User: The target is a helix-turn-helix domain-containing protein from Pseudomonas.

Target sequence: MSKIGNRLREERTRLGMTQGSFAIAGGVQANAQGKYERGERSPNALYLVQLLTLGVDTFYVVTGSRTTPRLSDNQISEQNFLQRLSILSEREKKAVLNLMKCVTKER

Starting antibody Fv, numbered sequentially along each chain: VH: QVQLQESGAELVRPGASVKLSCKASGYTSTSAVFNWVKQRPGQGLEWIGNIVPLIDHANYNQKFKDKATLTVDKSSNTAYIQLSSPTSEDSAVYYCTRIHFDDQYWGQGTTLTVSA VL: DIQLTQSPALMSASPGEKVTMTCSASSSIYDIYWYQQKPRSSPKPWIYLTSNLASGVPARFSGSGSGTSYSLTISSMEAEDAATYYCQQRDSSPFTFGGGTKLELK

Co-folded model of the target and the binder:
């Protein structure tokens, strides 16, 4: 099973960022970023929301499934989202729904 | 279309500070990082550092911390690298790079020549 | 600093040959990034996160590895594959590159 910490590190390195810069952008201290990536601590929803502004694929971080790249903002159907959601475990579904709840309240 | 437009080739005398630019266009967000890479003629690639516009935060390869200063102008989405006290060792192509969605983009490079 | 050593520095291959080049890290890392560079051109992203092909990269390319040992493989050499290939790590600053492997068409 892929860990959230591993996928977080993948996104950071893909974006060409240091752990320090990632921590600043996510509103956490530098040592917390390392703990998230090693799986010693789980990031919370507020942290993940702030990473969206950096271009982090937070859906991938939480679920292991990539958002479809290069589709226009409005081309991804809600039905495709539901199909992707259906392949997740119950625990993974809960994590995604908690993220969505947090994102929609803060926007 | 995402594009990185780097400033044109430079010929400078030793000691004369120089500032190179990299303008990003075609982005819908200014959150992505600018990375800078050096390549001397016939040689490999060296990471100089990066700057995160969202938080105005630069990180440097220690080798370059006394040589390079990275800045960004968020309103024009332009990154700059300033090289202090250039010597012949600084003659190289300087690339900027940035990531948009899944794709990494490279500028065409700016050739800096420091005269003898 | 994490040093990356690419081997071989120079190699050649005939069309249709399988090509494998390596990138060795001085300490364990999680992923490697590969670039292709042709003369007078900027480097092109080729493989990201060890094994994922960048957009437009032919399926004959693959990447693998873990820990301190990583490789790029071309299943069947084509003329346009002649280039210099660089690896890069981004686990820790500074984000170092390997010295490159120059691949020539035989």
């Amino acid at each position: 099973m892929s860990k959230i910490g591993n996928r977080l590190r993948e996104e950071r390195t893909r974006l060409g960022m240091t752990q320090g810069s990632f921590a600043i952008a996510g509103g956490v201290q530098a040592n917390a970023q390392g703990k998230y990536e090693r799986g010693e601590r789980s990031p919370n929803a507020l942290y993940l929301v702030q990473l969206l502004t950096l271009g982090v694929d937070t859906f991938y971080v939480v679920t292991g499934s990539r958002t479809t790249p290069r589709l226009s903002d409005n081309q991804i159907s809600e039905q495709n989202f539901l199909q992707r959601l259906s392949i997740l475990s119950e625990r993974e579904k809960k994590a995604v729904l908690n993220l969505m709840k947090c994102v929609t309240k803060e926007r | 279309q995402v594009q990185l437009q780097e400033s044109g080739a430079e010929l400078v005398r030793p000691g004369a500070s120089v500032k190179l630019s990299c303008k990003a266009s075609g982005y819908t967000s200014t959150s992505a990082v600018f990375n800078w890479v050096k390549q001397r003629p016939g040689q490999g690639l060296e990471w100089i550092g990066n700057i995160v516009p969202l938080i105005d935060h630069a990180n440097y390869n220690q080798k370059f911390k006394d040589k390079a200063t990275l800045t960004v102008d968020k309103s024009s989405n332009t990154a700059y690298i300033q090289l202090s006290s250039p010597t012949s060792e600084d003659s190289a192509v300087y690339y900027c790079t940035r990531i948009h969605f899944d794709d990494q983009y490279w500028g065409q490079g700016t050739t800096l020549t420091v005269s003898a | 600093d994490i040093q990356l050593t690419q081997s071989p520095a120079l190699m050649s291959a005939s069309p249709g040959e399988k090509v494998t080049m390596t990138c060795s890290a001085s300490s364990s890392i999680y992923d490697i990034y590969w670039y292709q560079q042709k003369p007078r051109s900027s480097p092109k992203p080729w493989i990201y996160l060890t094994s994922n092909l960048a957009s437009g990269v032919p399926a004959r390319f693959s990447g693998s590895g873990s820990g301190t040992s990583y490789s790029l493989t071309i299943s069947s050499m084509e003329a346009e594959d002649a280039a210099t290939y660089y690896c890069q790590q981004r686990d820790s600053s500074p984000f170092t590159f390997g010295g490159g492997t120059k691949l020539e068409l035989k």

All structures and effects on binding here are computed, not measured.

For the first round, my colleague thinks light-chain F95I is predicted to bind more poorly than the starting design. Is that true?

Model: Yes, predicted binding is weaker, so the starting design remains the running best. Light-chain Phe95, in CDR-L3, lies against the target's Gly16, Met17 and Thr18 loop, whereas isoleucine only grazes Gly16. A broad, flat ring probably covers this loop better than a shorter, branched side chain.

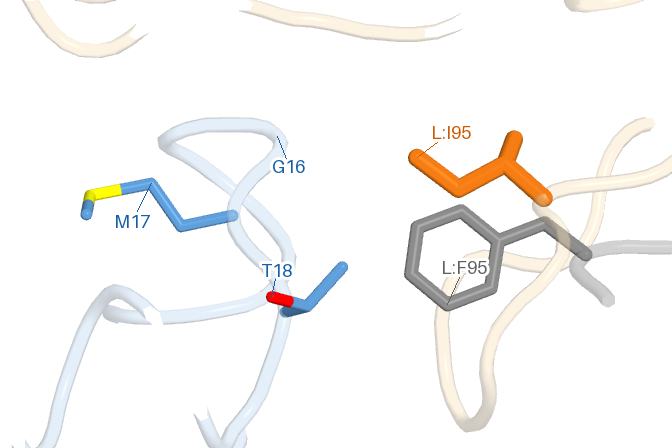
Light-chain F95I beside target Gly16, Met17 and Thr18, with the old side chain gray, the new one orange and the target's residues blue. Each close-up shows one of several predicted models, with close polar atoms joined by dashes; the text follows the consensus of the predictions, so the two can differ.

User: Would heavy-chain I99M be a gain or a loss for binding?

Model: A predicted gain, and it joins the running best. Both isoleucine and methionine at this CDR-H3 position rest against target Leu15, so the contacts alone don't explain it. The longer, more flexible methionine may fit that hydrophobic surface more closely.

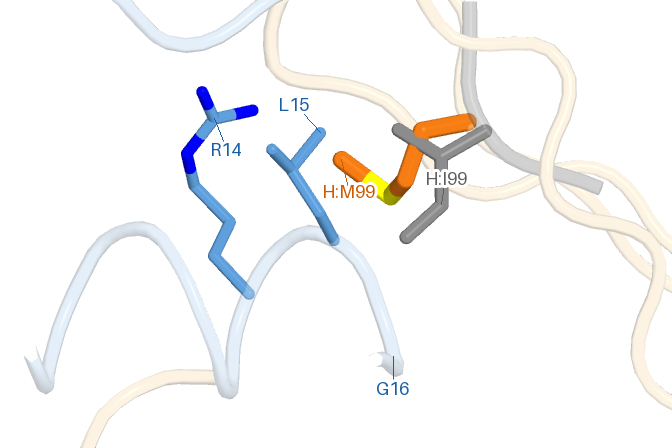
Heavy-chain I99M with target Arg14, Leu15 and Gly16.

User: Claim: light-chain Y33F+F95D binds better than the running best. Agree or disagree?

Model: Disagree; it is predicted to bind far worse and is dropped. Light-chain Tyr33, in CDR-L1, lies against target Thr13 and Arg14, hydrogen-bonding to Thr13 and the Arg14 backbone. Phenylalanine, lacking the hydroxyl, keeps only the Thr13 packing, while Asp95 makes no lasting contact. The binder shifts, and heavy-chain Met99 leaves target Leu15. Either replacement could be responsible.

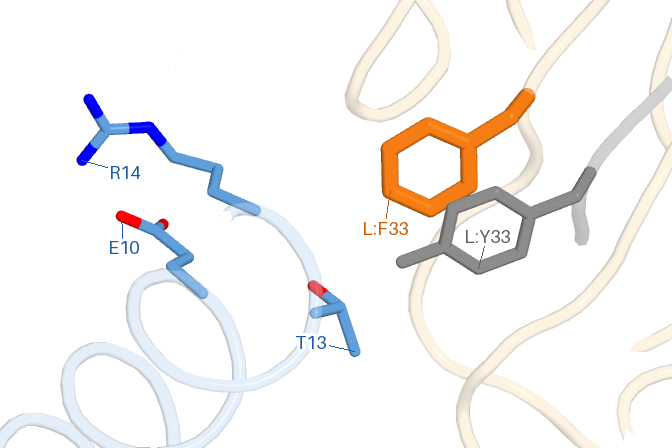
Light-chain Y33F with target Glu10, Thr13 and Arg14.

User: How would you characterise the impact of heavy-chain I55T + light-chain F95G on the bound state?

Model: It is greatly destabilised in the prediction, so neither is kept. Heavy-chain Ile55, in CDR-H2, normally covers Ser21, Ile24 and Ala25 on a target helix. Threonine is smaller and more polar, and glycine removes the ring at light-chain 95 altogether. Lost nonpolar surface is a plausible cause, but the variant cannot be placed reliably, so its contacts are unknown.

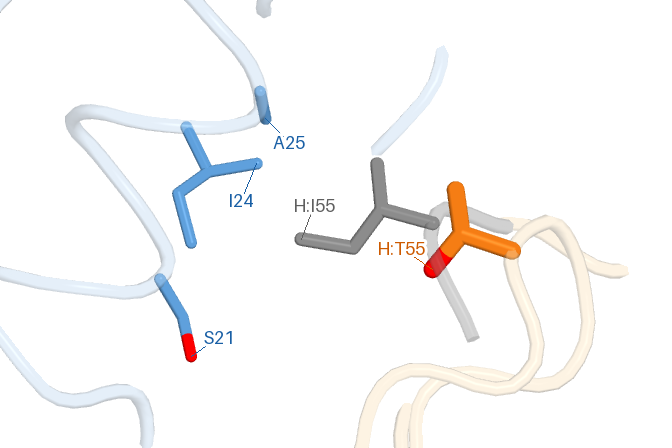
Heavy-chain I55T laid onto the earlier design's pose, with target Ser21, Ile24 and Ala25.

User: My colleague expects heavy-chain F101W to bind more poorly than the running best. Does it?

Model: No, predicted binding is comparable, and Phe101 stays. This CDR-H3 residue only brushes target Arg14 in the running best. With tryptophan the binder moves, the larger ring reaches target Glu78, and the residue's backbone hydrogen-bonds to Arg14, all without net benefit.

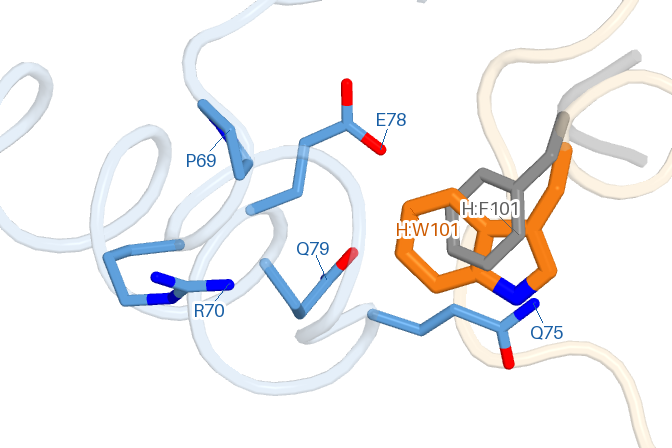
Heavy-chain F101W with target Pro69, Arg70, Gln75, Glu78 and Gln79.

User: Is heavy-chain D102E a gain or a loss?

Model: Neither, by the prediction, so Asp102 remains. In CDR-H3, the aspartate skims target Arg14 and Pro69, and glutamate skims Arg14 and Arg70. The charge is preserved, and the extra length secures no firm contact.

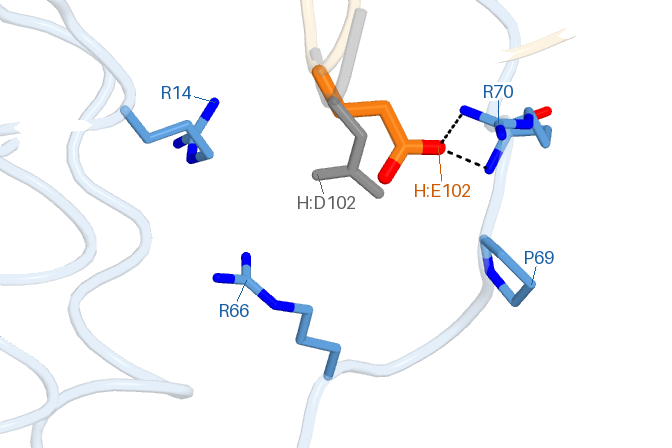
Heavy-chain D102E with target Arg14, Arg66, Pro69 and Arg70.

User: Claim: heavy-chain T30N + light-chain Y33I improves on the running best. Do you agree?

Model: I disagree; modelled binding is worse, and the pair is set aside. Heavy-chain position 30, in CDR-H1, has no persistent contact either way. Light-chain Ile33 loses the tyrosine's hold on target Thr13 and Arg14, and the binder resettles with light-chain Asp31 hydrogen-bonding to Thr13. Losing the tyrosine is the likelier cause, though it isn't isolated.

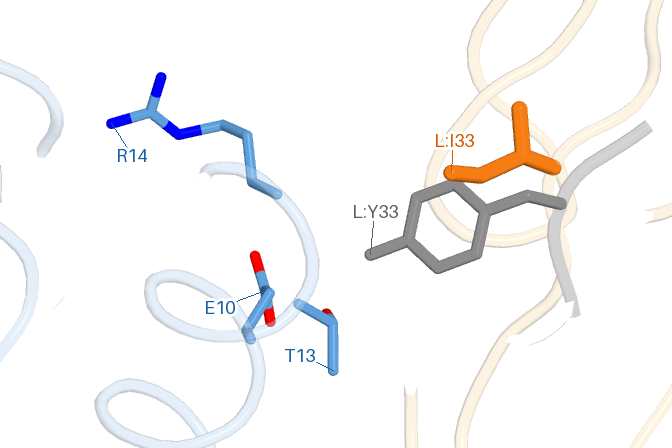
Light-chain Y33I with target Glu10, Thr13 and Arg14.

User: What does light-chain F95D alone do to the bound state?

Model: It strongly destabilises the predicted complex and is discarded. No dependable binding arrangement emerges once a small, charged side chain replaces the ring over target Gly16, Met17 and Thr18. This replacement could by itself account for the large loss with Y33F+F95D, which leaves the cost of Y33F unknown.

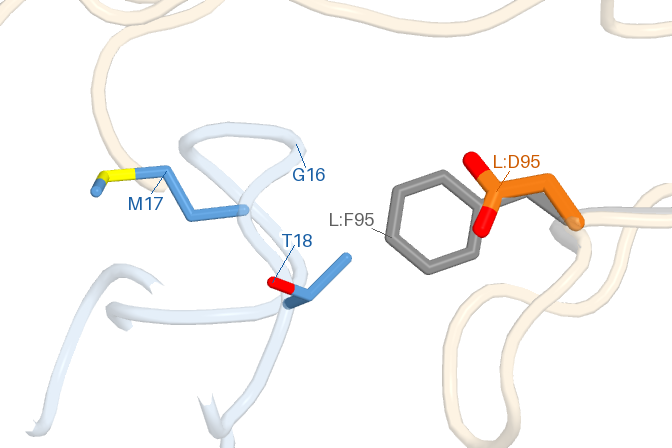
Light-chain F95D laid onto the earlier design's pose, with target Gly16, Met17 and Thr18.

User: Is my colleague right that heavy-chain M99T+D102G + light-chain R90K binds more poorly than the running best?

Model: Yes, according to the prediction, and none is carried forward. Light-chain Arg90, in CDR-L3, hydrogen-bonds to the backbone of target Thr13 and Arg14. Lysine keeps the charge but loses those bonds, perhaps because it lacks arginine's broad set of donors. Heavy-chain Thr99 still touches target Leu15 and adds a bond to the Arg14 backbone, while Gly102 hardly meets Arg14. The blame cannot be assigned to any one replacement.

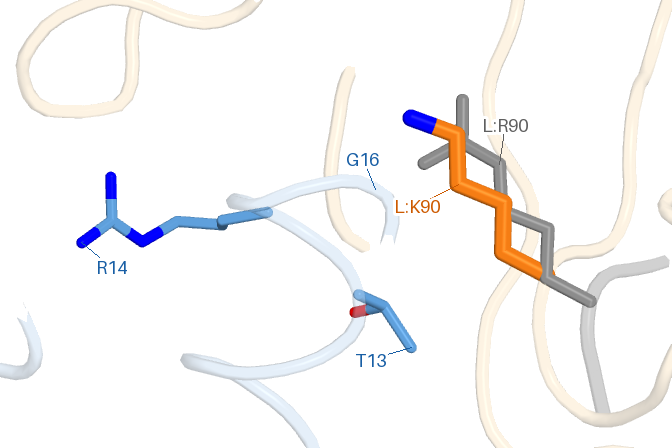
Light-chain R90K with target Thr13, Arg14 and Gly16.

User: Would heavy-chain L54A + light-chain Y30N be a gain or a loss?

Model: A computed gain, and both enter the running best. Heavy-chain Leu54, in CDR-H2, presses against the target's Thr53 and Leu54, and alanine gives up most of that contact. In CDR-L1, light-chain Asn30 lies against target Arg9, as tyrosine did. Bulk seems dispensable at these sites, but the contacts explain neither the gain nor which replacement provides it.

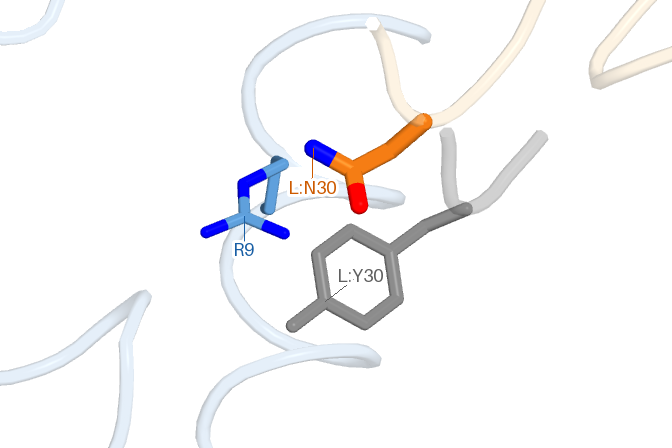
Light-chain Y30N with target Arg9.

User: Claim: heavy-chain S31G+F101G is a better binder than the running best. Agree or disagree?

Model: Disagree; it is predicted to be about equal and isn't adopted. In CDR-H1, Gly31 loses the serine's hydrogen bond to the target Thr53 backbone. Gly101 loses the ring's contact with target Leu71 but keeps the bond to Arg14, which comes from its own backbone. Together with F101W, this suggests that the side chain at 101 matters little.

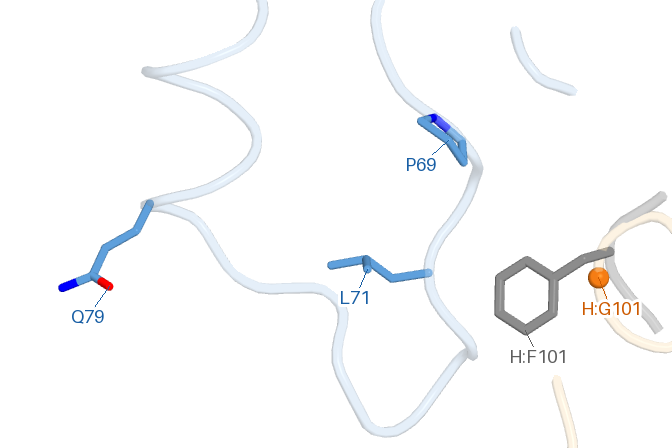
Heavy-chain F101G with target Pro69, Leu71 and Gln79.

User: How does heavy-chain V33L + light-chain R90D affect the bound state?

Model: The modelled complex is severely destabilised, so the running best stands. Heavy-chain Val33, in CDR-H1, sits against target Met17, where leucine might crowd. Light-chain Asp90 reverses the charge and cannot donate arginine's hydrogen bonds to the backbone carbonyls near the target helix's end. Both explanations are tentative, since the variant has no trustworthy placement.

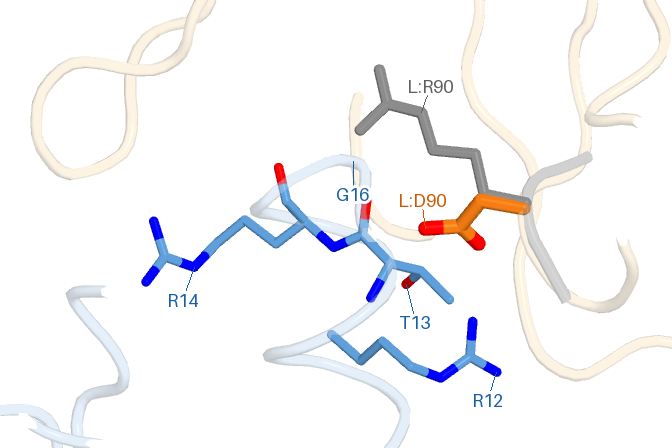
Light-chain R90D laid onto the earlier design's pose, with target Arg12, Thr13, Arg14 and Gly16.

User: My colleague thinks heavy-chain S31G+H57D + light-chain S93D binds more poorly than the running best. Is that so?

Model: No, it is predicted to bind more strongly and becomes the running best. In CDR-H2, heavy-chain Asp57 keeps the histidine's contact with target Ile24 and adds a hydrogen bond to Ser21, whose hydroxyl suits a carboxylate partner. In CDR-L3, light-chain Asp93 settles against target Thr18, which serine only grazed. Heavy-chain Gly31 gives up the bond to target Thr53, and heavy-chain Val52 leaves target Met17. The aspartates plausibly supply the gain, but neither is tested alone.

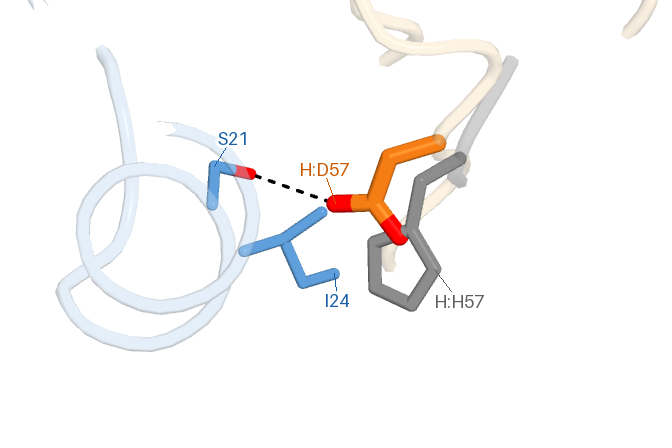
Heavy-chain H57D with target Ser21 and Ile24.

User: Gain or loss for heavy-chain F101V + light-chain Y33L+D93N?

Model: A predicted loss, so none is retained. Light-chain Leu33, like isoleucine earlier, fails to hold target Thr13 and Arg14, and light-chain Asp31 again bonds to Thr13. Light-chain Asn93 loosens from target Thr18, and light-chain Asn30 loses a hydrogen bond to target Arg9. Heavy-chain Val101 gains contact with target Pro69 and a backbone bond to Arg14. The missing tyrosine is again a suspect, without being isolated.

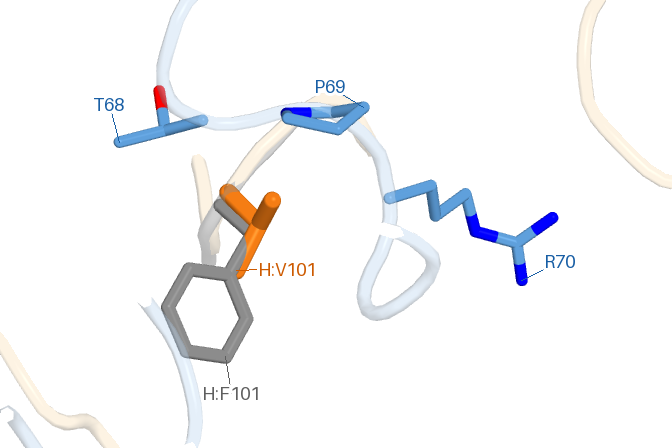
Heavy-chain F101V, with the old binder laid onto the new pose, beside target Thr68, Pro69 and Arg70.

User: Claim: light-chain R90P+D91T beats the running best. Do you agree?

Model: No; its predicted binding is far worse, and it is dropped. Pro90 still touches target Thr13 but loses the hydrogen bonds to Arg12, Thr13 and Arg14. Thr91 keeps its backbone bond to Arg12 and adds contact with Arg9. Elsewhere, light-chain Tyr33 loses its bond to target Thr13, and heavy-chain Asn35 its bond to target Gly16. Proline, which has no donor and constrains the loop, is the more likely cause.

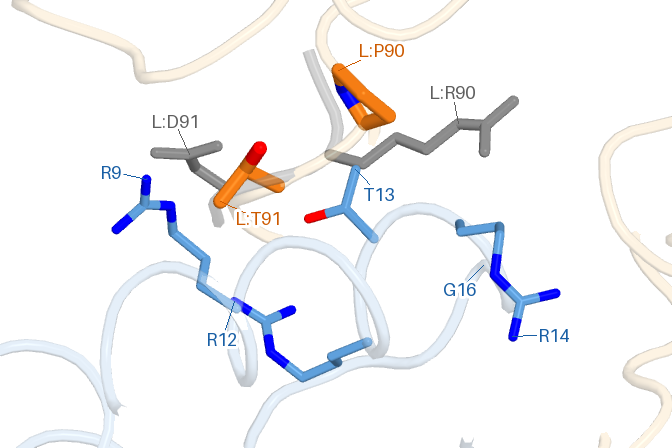
Light-chain R90P+D91T with target Arg9, Arg12, Thr13, Arg14 and Gly16.

User: How would you characterise the impact of light-chain L49H on the bound state?

Model: It is destabilised in the model, and Leu49 stays. This CDR-L2 leucine rests against target Glu10. Histidine keeps that contact, bonds to the Glu10 backbone and reaches Arg14, but light-chain Tyr33 stops packing against Arg14. The new contacts may come at the expense of a more valuable one.

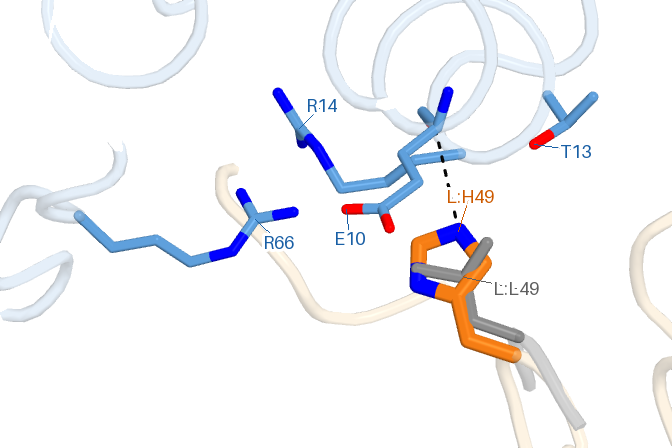
Light-chain L49H with target Glu10, Thr13, Arg14 and Arg66.

User: Which design is best overall, and what does this target want from a binder?

Model: The best carries heavy-chain S31G+L54A+H57D+I99M and light-chain Y30N+S93D. It is predicted to bind far better than the start, with a confidently modelled interface.

Its sequence: VH: QVQLQESGAELVRPGASVKLSCKASGYTSTGAVFNWVKQRPGQGLEWIGNIVPAIDDANYNQKFKDKATLTVDKSSNTAYIQLSSPTSEDSAVYYCTRMHFDDQYWGQGTTLTVSA VL: DIQLTQSPALMSASPGEKVTMTCSASSSINDIYWYQQKPRSSPKPWIYLTSNLASGVPARFSGSGSGTSYSLTISSMEAEDAATYYCQQRDSDPFTFGGGTKLELK

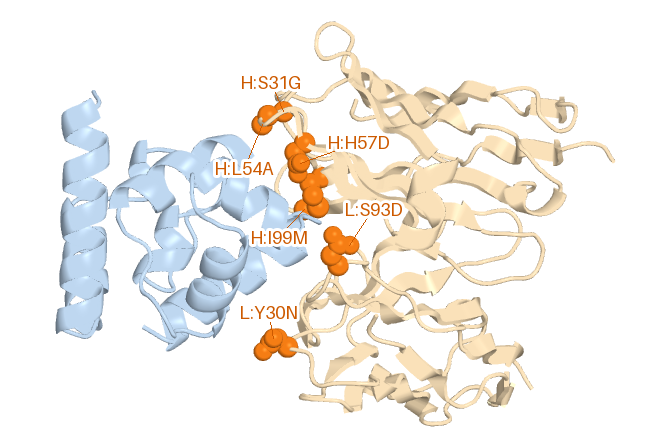
The whole final complex, with the target pale blue, the binder pale orange and side chains that differ from the start as orange spheres.

The predictions favor a binder that grips the target's helix from Arg9 to Leu15 and the loop that follows. The clearest preference is phenylalanine at light-chain 95, covering that loop. Light-chain Tyr33 and Arg90 appear to anchor target Thr13 and Arg14 through packing and hydrogen bonds; every variant replacing either fares worse, though always alongside other replacements. Heavy-chain Asn35 and Asn50 bond to the target Gly16 backbone.

They also favor methionine at heavy-chain 99 against target Leu15, and leucine at light-chain 49 beside target Glu10. Heavy-chain Val33 and Ile55 supply nonpolar contact with target Met17 and Ile24, respectively. Small polar residues look suitable at heavy-chain 57 and light-chain 30 and 93, facing target Ser21, Arg9 and Thr18, although that evidence comes from combinations. Heavy-chain 101 seems tolerant, and heavy-chain 102, which forms a salt bridge with target Arg14 in the final model, accepts either acidic residue.

The predictions argue against shrinking or charging light-chain 95, putting aliphatic residues at light-chain 33, giving up light-chain Arg90, or adding contacts that disturb the hold on target Thr13 and Arg14.